# Editing a minibinder against a trypanosomatid autophagy-related protein

The target is an autophagy-related protein from Trypanosomatidae.

Target sequence: MSAYHSSNPVEARRAECARLQAKYPGHVAVVVEAAEKAGSKVHFLALPRDATVAELEAAVRQALGTSAKKVTLAIEGSTPAVTATVGDIADACKRDDGFLYVSVRTEQAMGGIAGLCFASDSGGI

Starting binder sequence: SIALFIRLESPSVPVEMSFARENGRWRLKEVEGPPSDANRRFARRMRRRMRGGAKTAAEAADIVEEVLEEILAEDGLDEAGEARLTYELVIN

All structures here, and all verdicts on whether an edit strengthens, weakens or maintains binding, are computed rather than measured.

Candidate 1. F5W+E88K is made on the starting binder, which is the template until something outperforms it. Binder Phe5 grazes target Lys23 and Tyr24. Binder Glu88 forms salt bridges with target Arg19 and Lys23, hydrogen-bonds to Tyr24, rests against Leu20 and Phe44, and lies near Glu16. The pair is strongly disfavored by the calculation. No reliable complex emerges, possibly because lysine brings positive charge to two basic target residues.

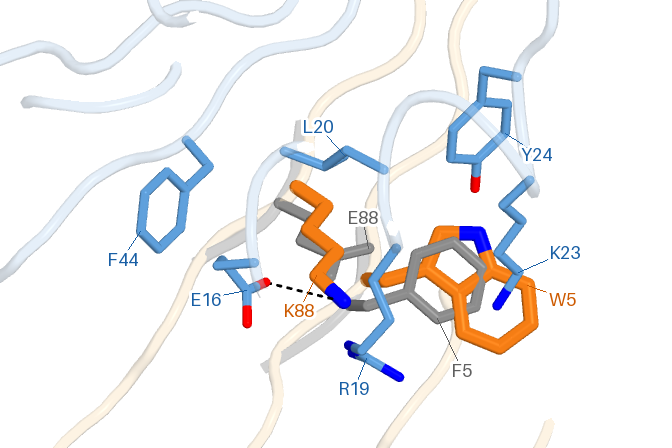
E88K+F5W near target Arg19, Lys23 and Tyr24, with old side chains gray, new ones orange and target residues blue. Each close-up shows one of several predicted models, with close polar atoms joined by dashes; the text goes by what most predictions agree on, which may be fewer bonds.

Candidate 2. In R21E+L89N, binder Arg21 only brushes target Gln62, while Leu89, on the binder's fourth strand, lies against target Leu45, Ala59, Gln62 and Ala63. This candidate scores far below the template. Asn89 keeps the backbone hydrogen bonds to target Phe44 and Ala46 but loses Ala59 and Gln62, and Glu21 makes no lasting contact. A polar amide probably suits this largely nonpolar patch poorly.

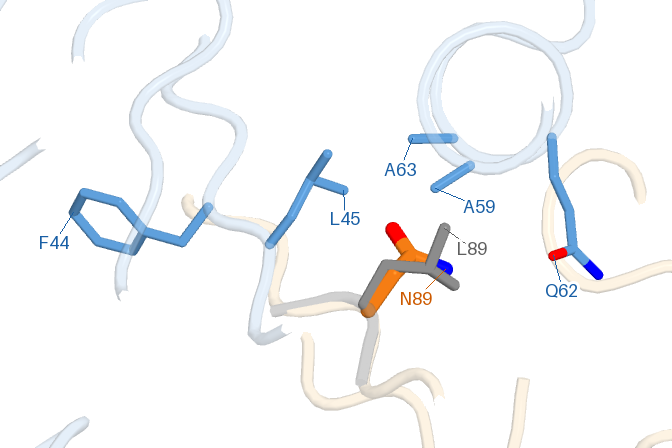
L89N beside target Leu45, Ala59, Gln62 and Ala63.

Candidate 3. D62E+R84L changes a second-helix aspartate that pairs with target Lys41 and a fourth-strand arginine that touches target Ser40 and Val42. The prediction is essentially unchanged, so the template stays. Glu62 loses the salt bridge and Leu84 retains only Ser40, while binder Ala57 and Ala58 gain backbone bonds to target Gln62. The losses may be minor, or offset by these gains.

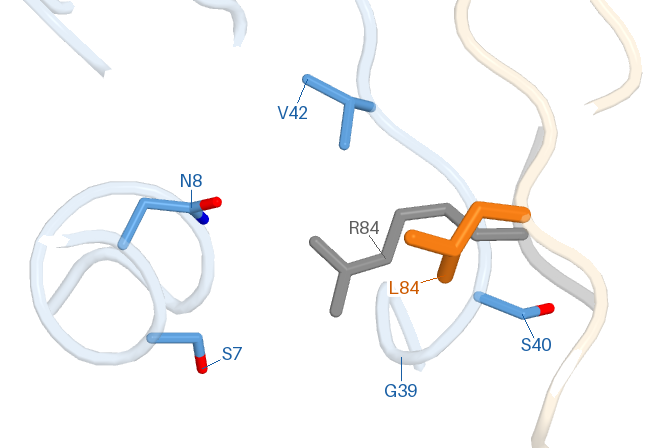
R84L with target Asn8, Ser40 and Val42.

Candidate 4. E88D+L89K shortens the binder acid that reaches target Arg19 and Lys23 and replaces the leucine lying on target Leu45, Ala59 and Ala63. The result is a much poorer predicted binder, with no dependable placement on the target. Burying a lysine among nonpolar groups is a plausible cause, although the shorter acid could contribute.

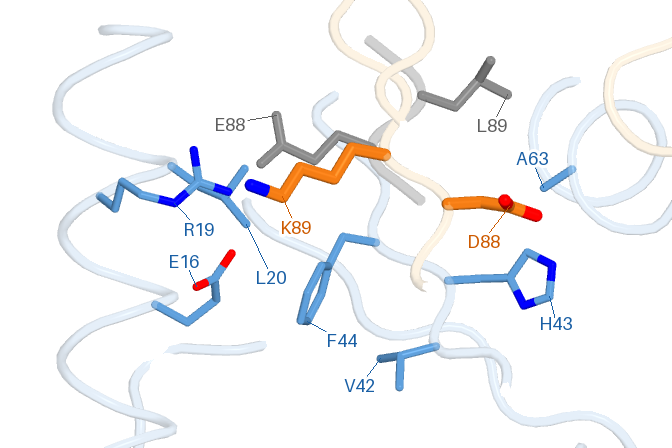
E88D+L89K laid onto the template's pose, near target Arg19, Leu20, Phe44 and Ala63.

Candidate 5. R21F+T86I alters binder Arg21, at the fringe of target Gln62, and Thr86, which leans on target Phe44 from the fourth strand. It comes out ahead and becomes the template. Ile86 touches target Val42 as well as Phe44, whereas Phe21 has no stable target contact. Better cover of those two hydrophobic side chains is the likelier explanation, but neither edit is tested alone.

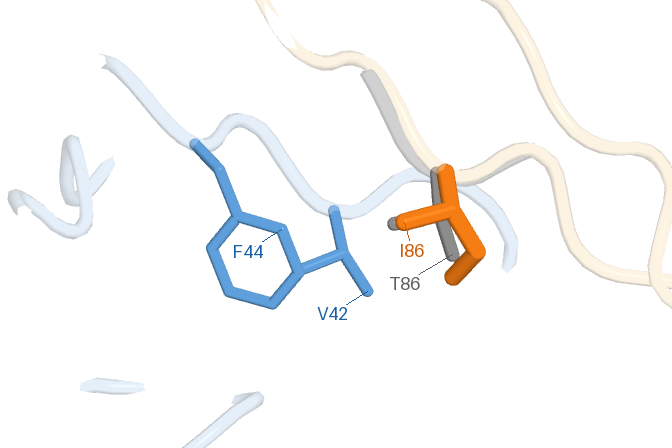
T86I next to target Val42 and Phe44.

Candidate 6. Before F5Q+R84M, binder Phe5 skims target Lys23 and Tyr24, and binder Arg84 hydrogen-bonds to target Asn8 while touching Ser40 and Val42. The candidate is inferior by the score. Gln5 gains a hydrogen bond to target Lys23, but Met84 keeps only Ser40, and binder Trp26 loses its bond to target Gln62. Since candidate 3 tolerates losing Arg84, the cost may lie in removing a hydrophobic residue from the binder's first strand.

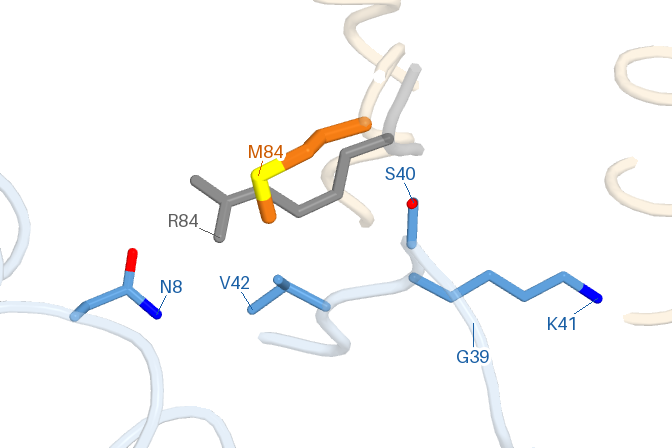
R84M among target Asn8, Ser40 and Val42.

Candidate 7. L85M+L89V replaces two fourth-strand leucines: Leu85 pairs its backbone with target Ser40 and Val42, and Leu89 sits against target Leu45, Ala59 and Ala63. The calculation disfavors it. Both new residues preserve those contacts, and Val89 adds target Gln62, though binder Asp62 loses its salt bridge to target Lys41. The contacts give no clear explanation; valine may simply fill the space less well.

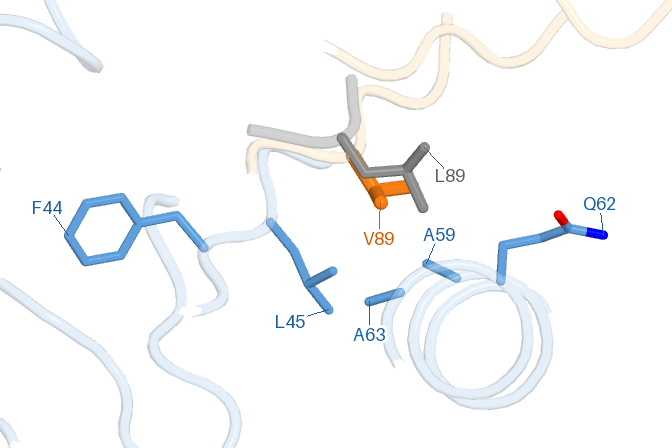
L89V facing target Leu45, Ala59, Gln62 and Ala63.

Candidate 8. I86T+Y87V restores threonine where binder Ile86 covers target Val42 and Phe44, and replaces a tyrosine lying along target Lys41, Val42 and His43. It scores far above the template and takes its place. Val87 keeps the backbone bonds to target Val42 and Phe44 and touches His43, while Thr86 meets only Phe44. As position 86 merely reverts, Val87 is the likely source of the gain. A compact, beta-branched residue may favor the extended shape needed for strand pairing.

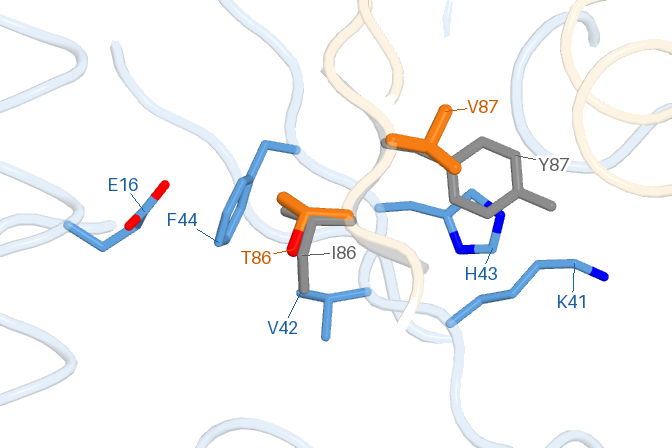
I86T+Y87V along target Lys41, Val42, His43 and Phe44.

Candidate 9. L85W+I91Y puts aromatic rings near both ends of the binder's fourth strand. Leu85 is backbone-bonded to target Ser40 and Val42, and Ile91 nestles against target Leu47, Pro48 and Ala59. This one comes out behind in the prediction. Trp85 adds contact with target Lys41, but that lysine's salt bridge to binder Asp62 disappears, and Tyr91 misses Pro48. Either ring may be too bulky.

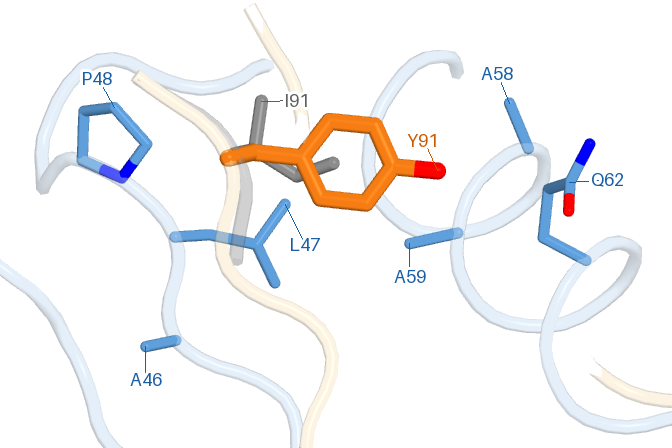
I91Y near target Leu47, Pro48 and Ala59.

Candidate 10. E65M+I91V removes a second-helix salt bridge to target Lys41 and trims the binder isoleucine touching target Leu47, Pro48 and Ala59. It scores about level with the template and is not kept. Met65 hardly reaches Lys41, and Val91 holds Leu47 and Pro48 while giving up Ala59. Neither the bridge nor isoleucine's extra carbon appears essential.

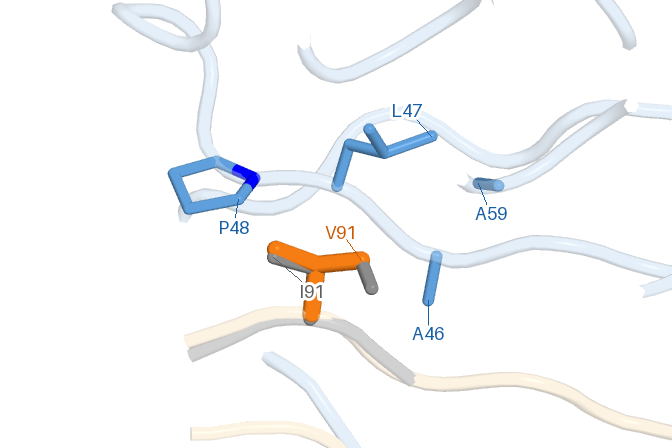
I91V with target Ala46, Leu47, Pro48 and Ala59.

Candidate 11. L85W+V90L enlarges binder Leu85, paired with the target backbone at Ser40 and Val42, and binder Val90, seated on target Tyr24 and Ala46. By the score it is markedly inferior. Trp85 again meets target Lys41, Leu90 trades Ala46 for His27, and binder Glu88 no longer rests against Tyr24. The drop exceeds that of candidate 9, which shares Trp85, suggesting that leucine fits position 90 less well than valine.

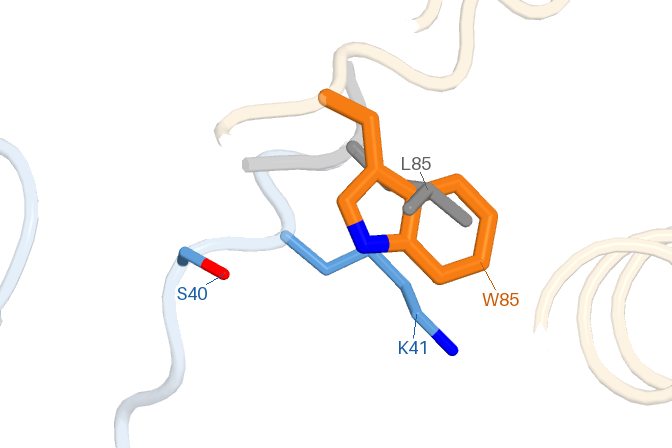
L85W beside target Ser40 and Lys41.

Candidate 12. I2N+T86V combines an edit at binder Ile2, a loop residue with no regular target contact, with one at Thr86, which touches target Phe44. The calculation favors the pair, and both edits enter the template. Asn2 stays clear of the target and Val86 still meets Phe44; elsewhere, binder Phe5 settles on target Lys23 and binder Glu65 hydrogen-bonds to target Ser40. Exchanging a hydroxyl for a methyl plausibly suits the phenyl ring, echoing candidate 5, though Asn2 may also contribute.

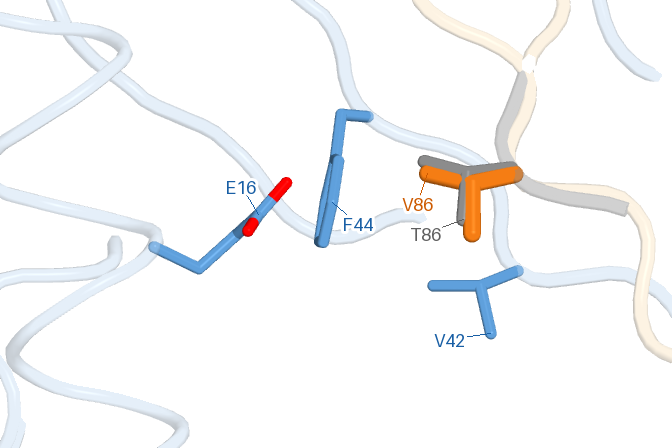
T86V near target Val42 and Phe44.

Candidate 13. F5I+E88L replaces binder Phe5, now against target Lys23, and Glu88, which bridges to target Arg19 and Lys23 and contacts Leu20 and Tyr24. Predicted binding holds steady, and the template is retained. Ile5 just grazes Tyr24, while Leu88 lies against target Leu20, Tyr24, Phe44 and Leu45. Hydrophobic contact apparently makes up for the lost salt bridges at a site offering both kinds of chemistry.

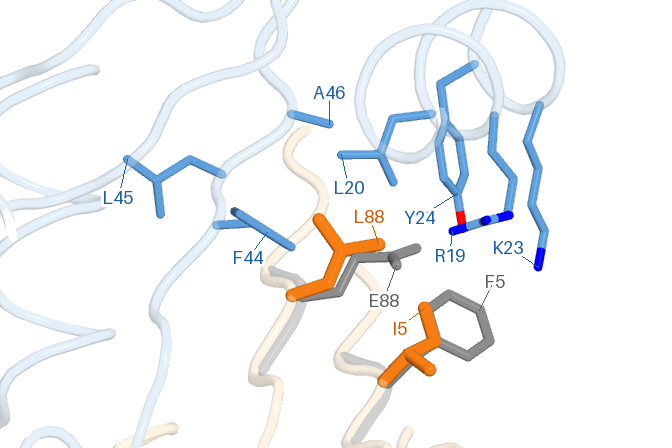
F5I+E88L among target Leu20, Lys23, Tyr24, Phe44 and Leu45.

Candidate 14. V86T+L89N introduces polar groups where binder Val86 meets target Phe44 and binder Leu89 meets target Leu45 and Ala59. It is a poorer predicted binder. Thr86 touches both Val42 and Phe44, and Asn89 keeps its backbone bonds but loses Ala59. In line with candidates 2 and 12, both sites seem to prefer nonpolar side chains.

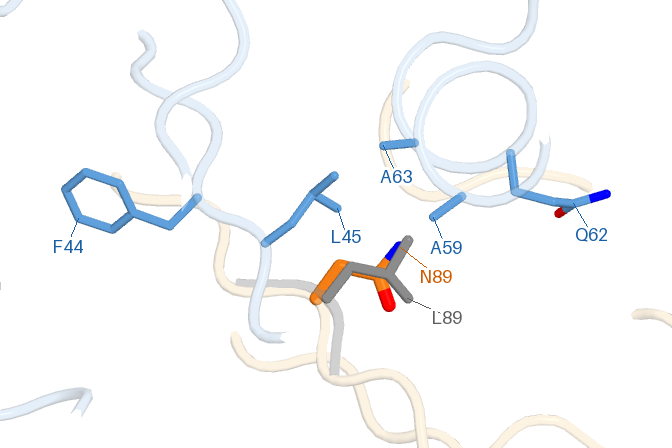
L89N with target Phe44, Leu45 and Ala59.

Candidate 15. E32Q+I91V neutralizes a third-strand glutamate that has no consistent target partner and shortens binder Ile91, which touches target Leu47, Pro48 and Ala59. The calculation shows no real preference, leaving the template in place. Gln32 likewise finds no partner, and Val91 again retains Leu47 and Pro48. Together with candidate 10, this suggests valine is an adequate substitute.

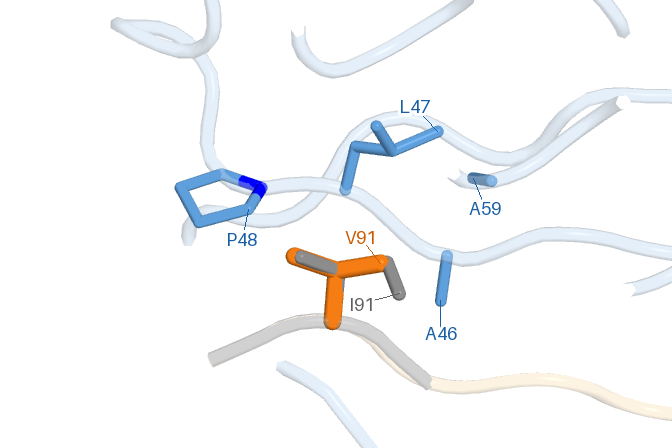
I91V beside target Leu47, Pro48 and Ala59.

Candidate 16. E88R+L89P edits the binder glutamate paired with target Arg19 and Lys23 and the leucine whose backbone bonds to target Phe44 and Ala46. It falls far behind in the prediction, and no trustworthy bound arrangement is found. Proline lacks the amide hydrogen used in strand pairing, and arginine would face positive charges, so either could be responsible.

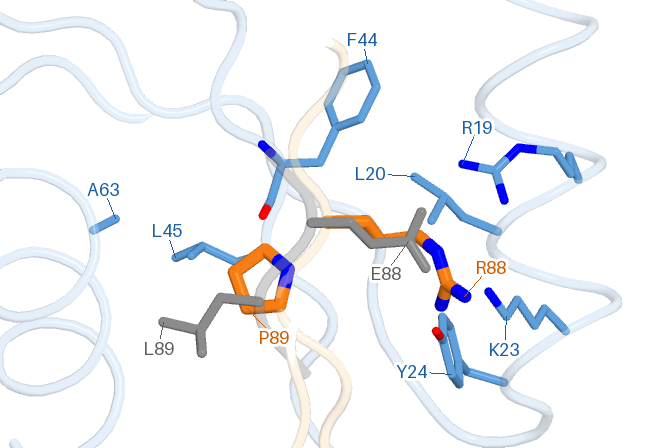
E88R+L89P superimposed on the template's pose, near target Arg19, Lys23, Phe44 and Leu45.

Candidate 17. W26F+V87I changes a third-strand tryptophan that hydrogen-bonds to target Gln62 and the binder valine paired with the backbone of target Val42 and Phe44. The score is much the same, and neither edit is adopted. Phe26 cannot make the hydrogen bond, while Ile87 maintains the pairing and reaches target Lys41. This fits a preference for beta-branching at position 87.

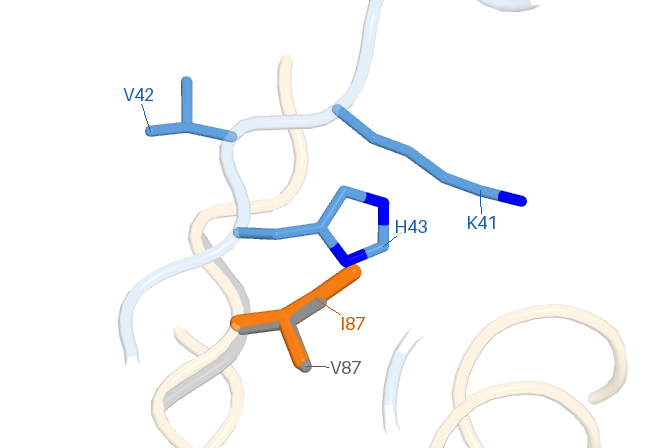
V87I alongside target Lys41, Val42 and His43.

Candidate 18. E65Q+E88I removes two binder charges: Glu65 engages target Ser40 and Lys41, and Glu88 pairs with target Arg19 and Lys23. The candidate roughly ties with the template, which stays. Gln65 makes only glancing contact, and Ile88 rests on target Leu20 and Phe44. As in candidate 13, nonpolar contact seems able to stand in for charge pairing.

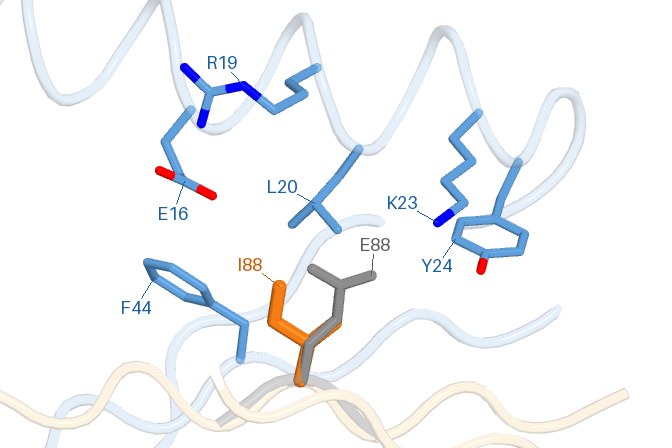
E88I near target Arg19, Leu20, Lys23 and Phe44.

Candidate 19. F5W+R7Y edits the binder's first strand, where Phe5 touches target Lys23 and Arg7 forms a salt bridge with target Glu16 close to the like-charged Arg19. It is neither favored nor disfavored, so the template stands. Trp5 keeps the Lys23 contact, and Tyr7 hydrogen-bonds to target Arg19 and Lys23, perhaps balancing the lost bridge. Tolerance of Trp5 here points to Lys88 as the main liability in candidate 1.

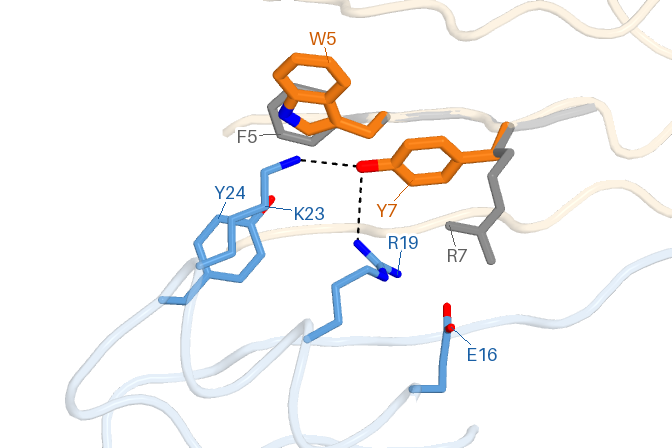
F5W+R7Y with target Glu16, Arg19, Lys23 and Tyr24.

The best design overall is candidate 12, which carries I2N+R21F+T86V+Y87V relative to the start and is a far better predicted binder.

Final sequence: SNALFIRLESPSVPVEMSFAFENGRWRLKEVEGPPSDANRRFARRMRRRMRGGAKTAAEAADIVEEVLEEILAEDGLDEAGEARLVVELVIN

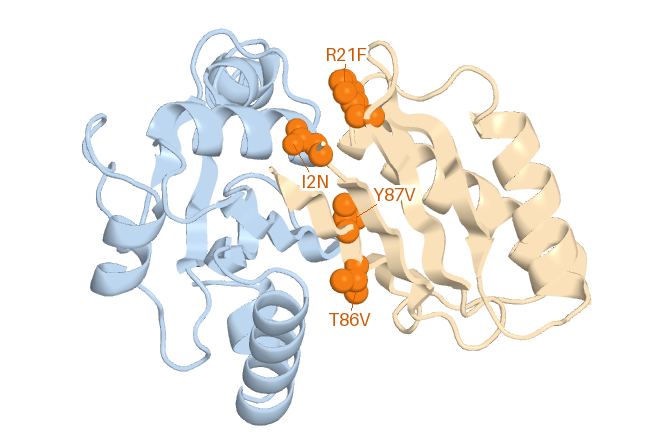
The final complex, with the target pale blue, the binder pale orange and side chains that differ from the start as orange spheres.

The predictions favor a binder whose fourth strand pairs with the target backbone from Ser40 to Ala46, through binder positions 85, 87, 89 and 91. Along that strand, they prefer valine or isoleucine at 86, against target Phe44, and valine or isoleucine over tyrosine at 87. Leucine fares best at 89, against target Leu45 and Ala59, and valine at 90, against target Tyr24 and Ala46. Position 91 takes isoleucine or valine beside target Leu47 and Pro48, and leucine remains the preferred residue at 85. Position 88 accepts either glutamate, for target Arg19 and Lys23, or a branched hydrophobic residue, for target Leu20 and Phe44. Individual salt bridges from binder positions 7, 62 and 65 appear replaceable.

The calculation disfavors candidates with a positive charge at binder position 88; a polar residue, proline or the smaller valine at 89; methionine or tryptophan at 85; larger side chains at 90 or 91; or glutamine at 5. Because the edits come in pairs, these preferences are inferences, firmest where several candidates agree.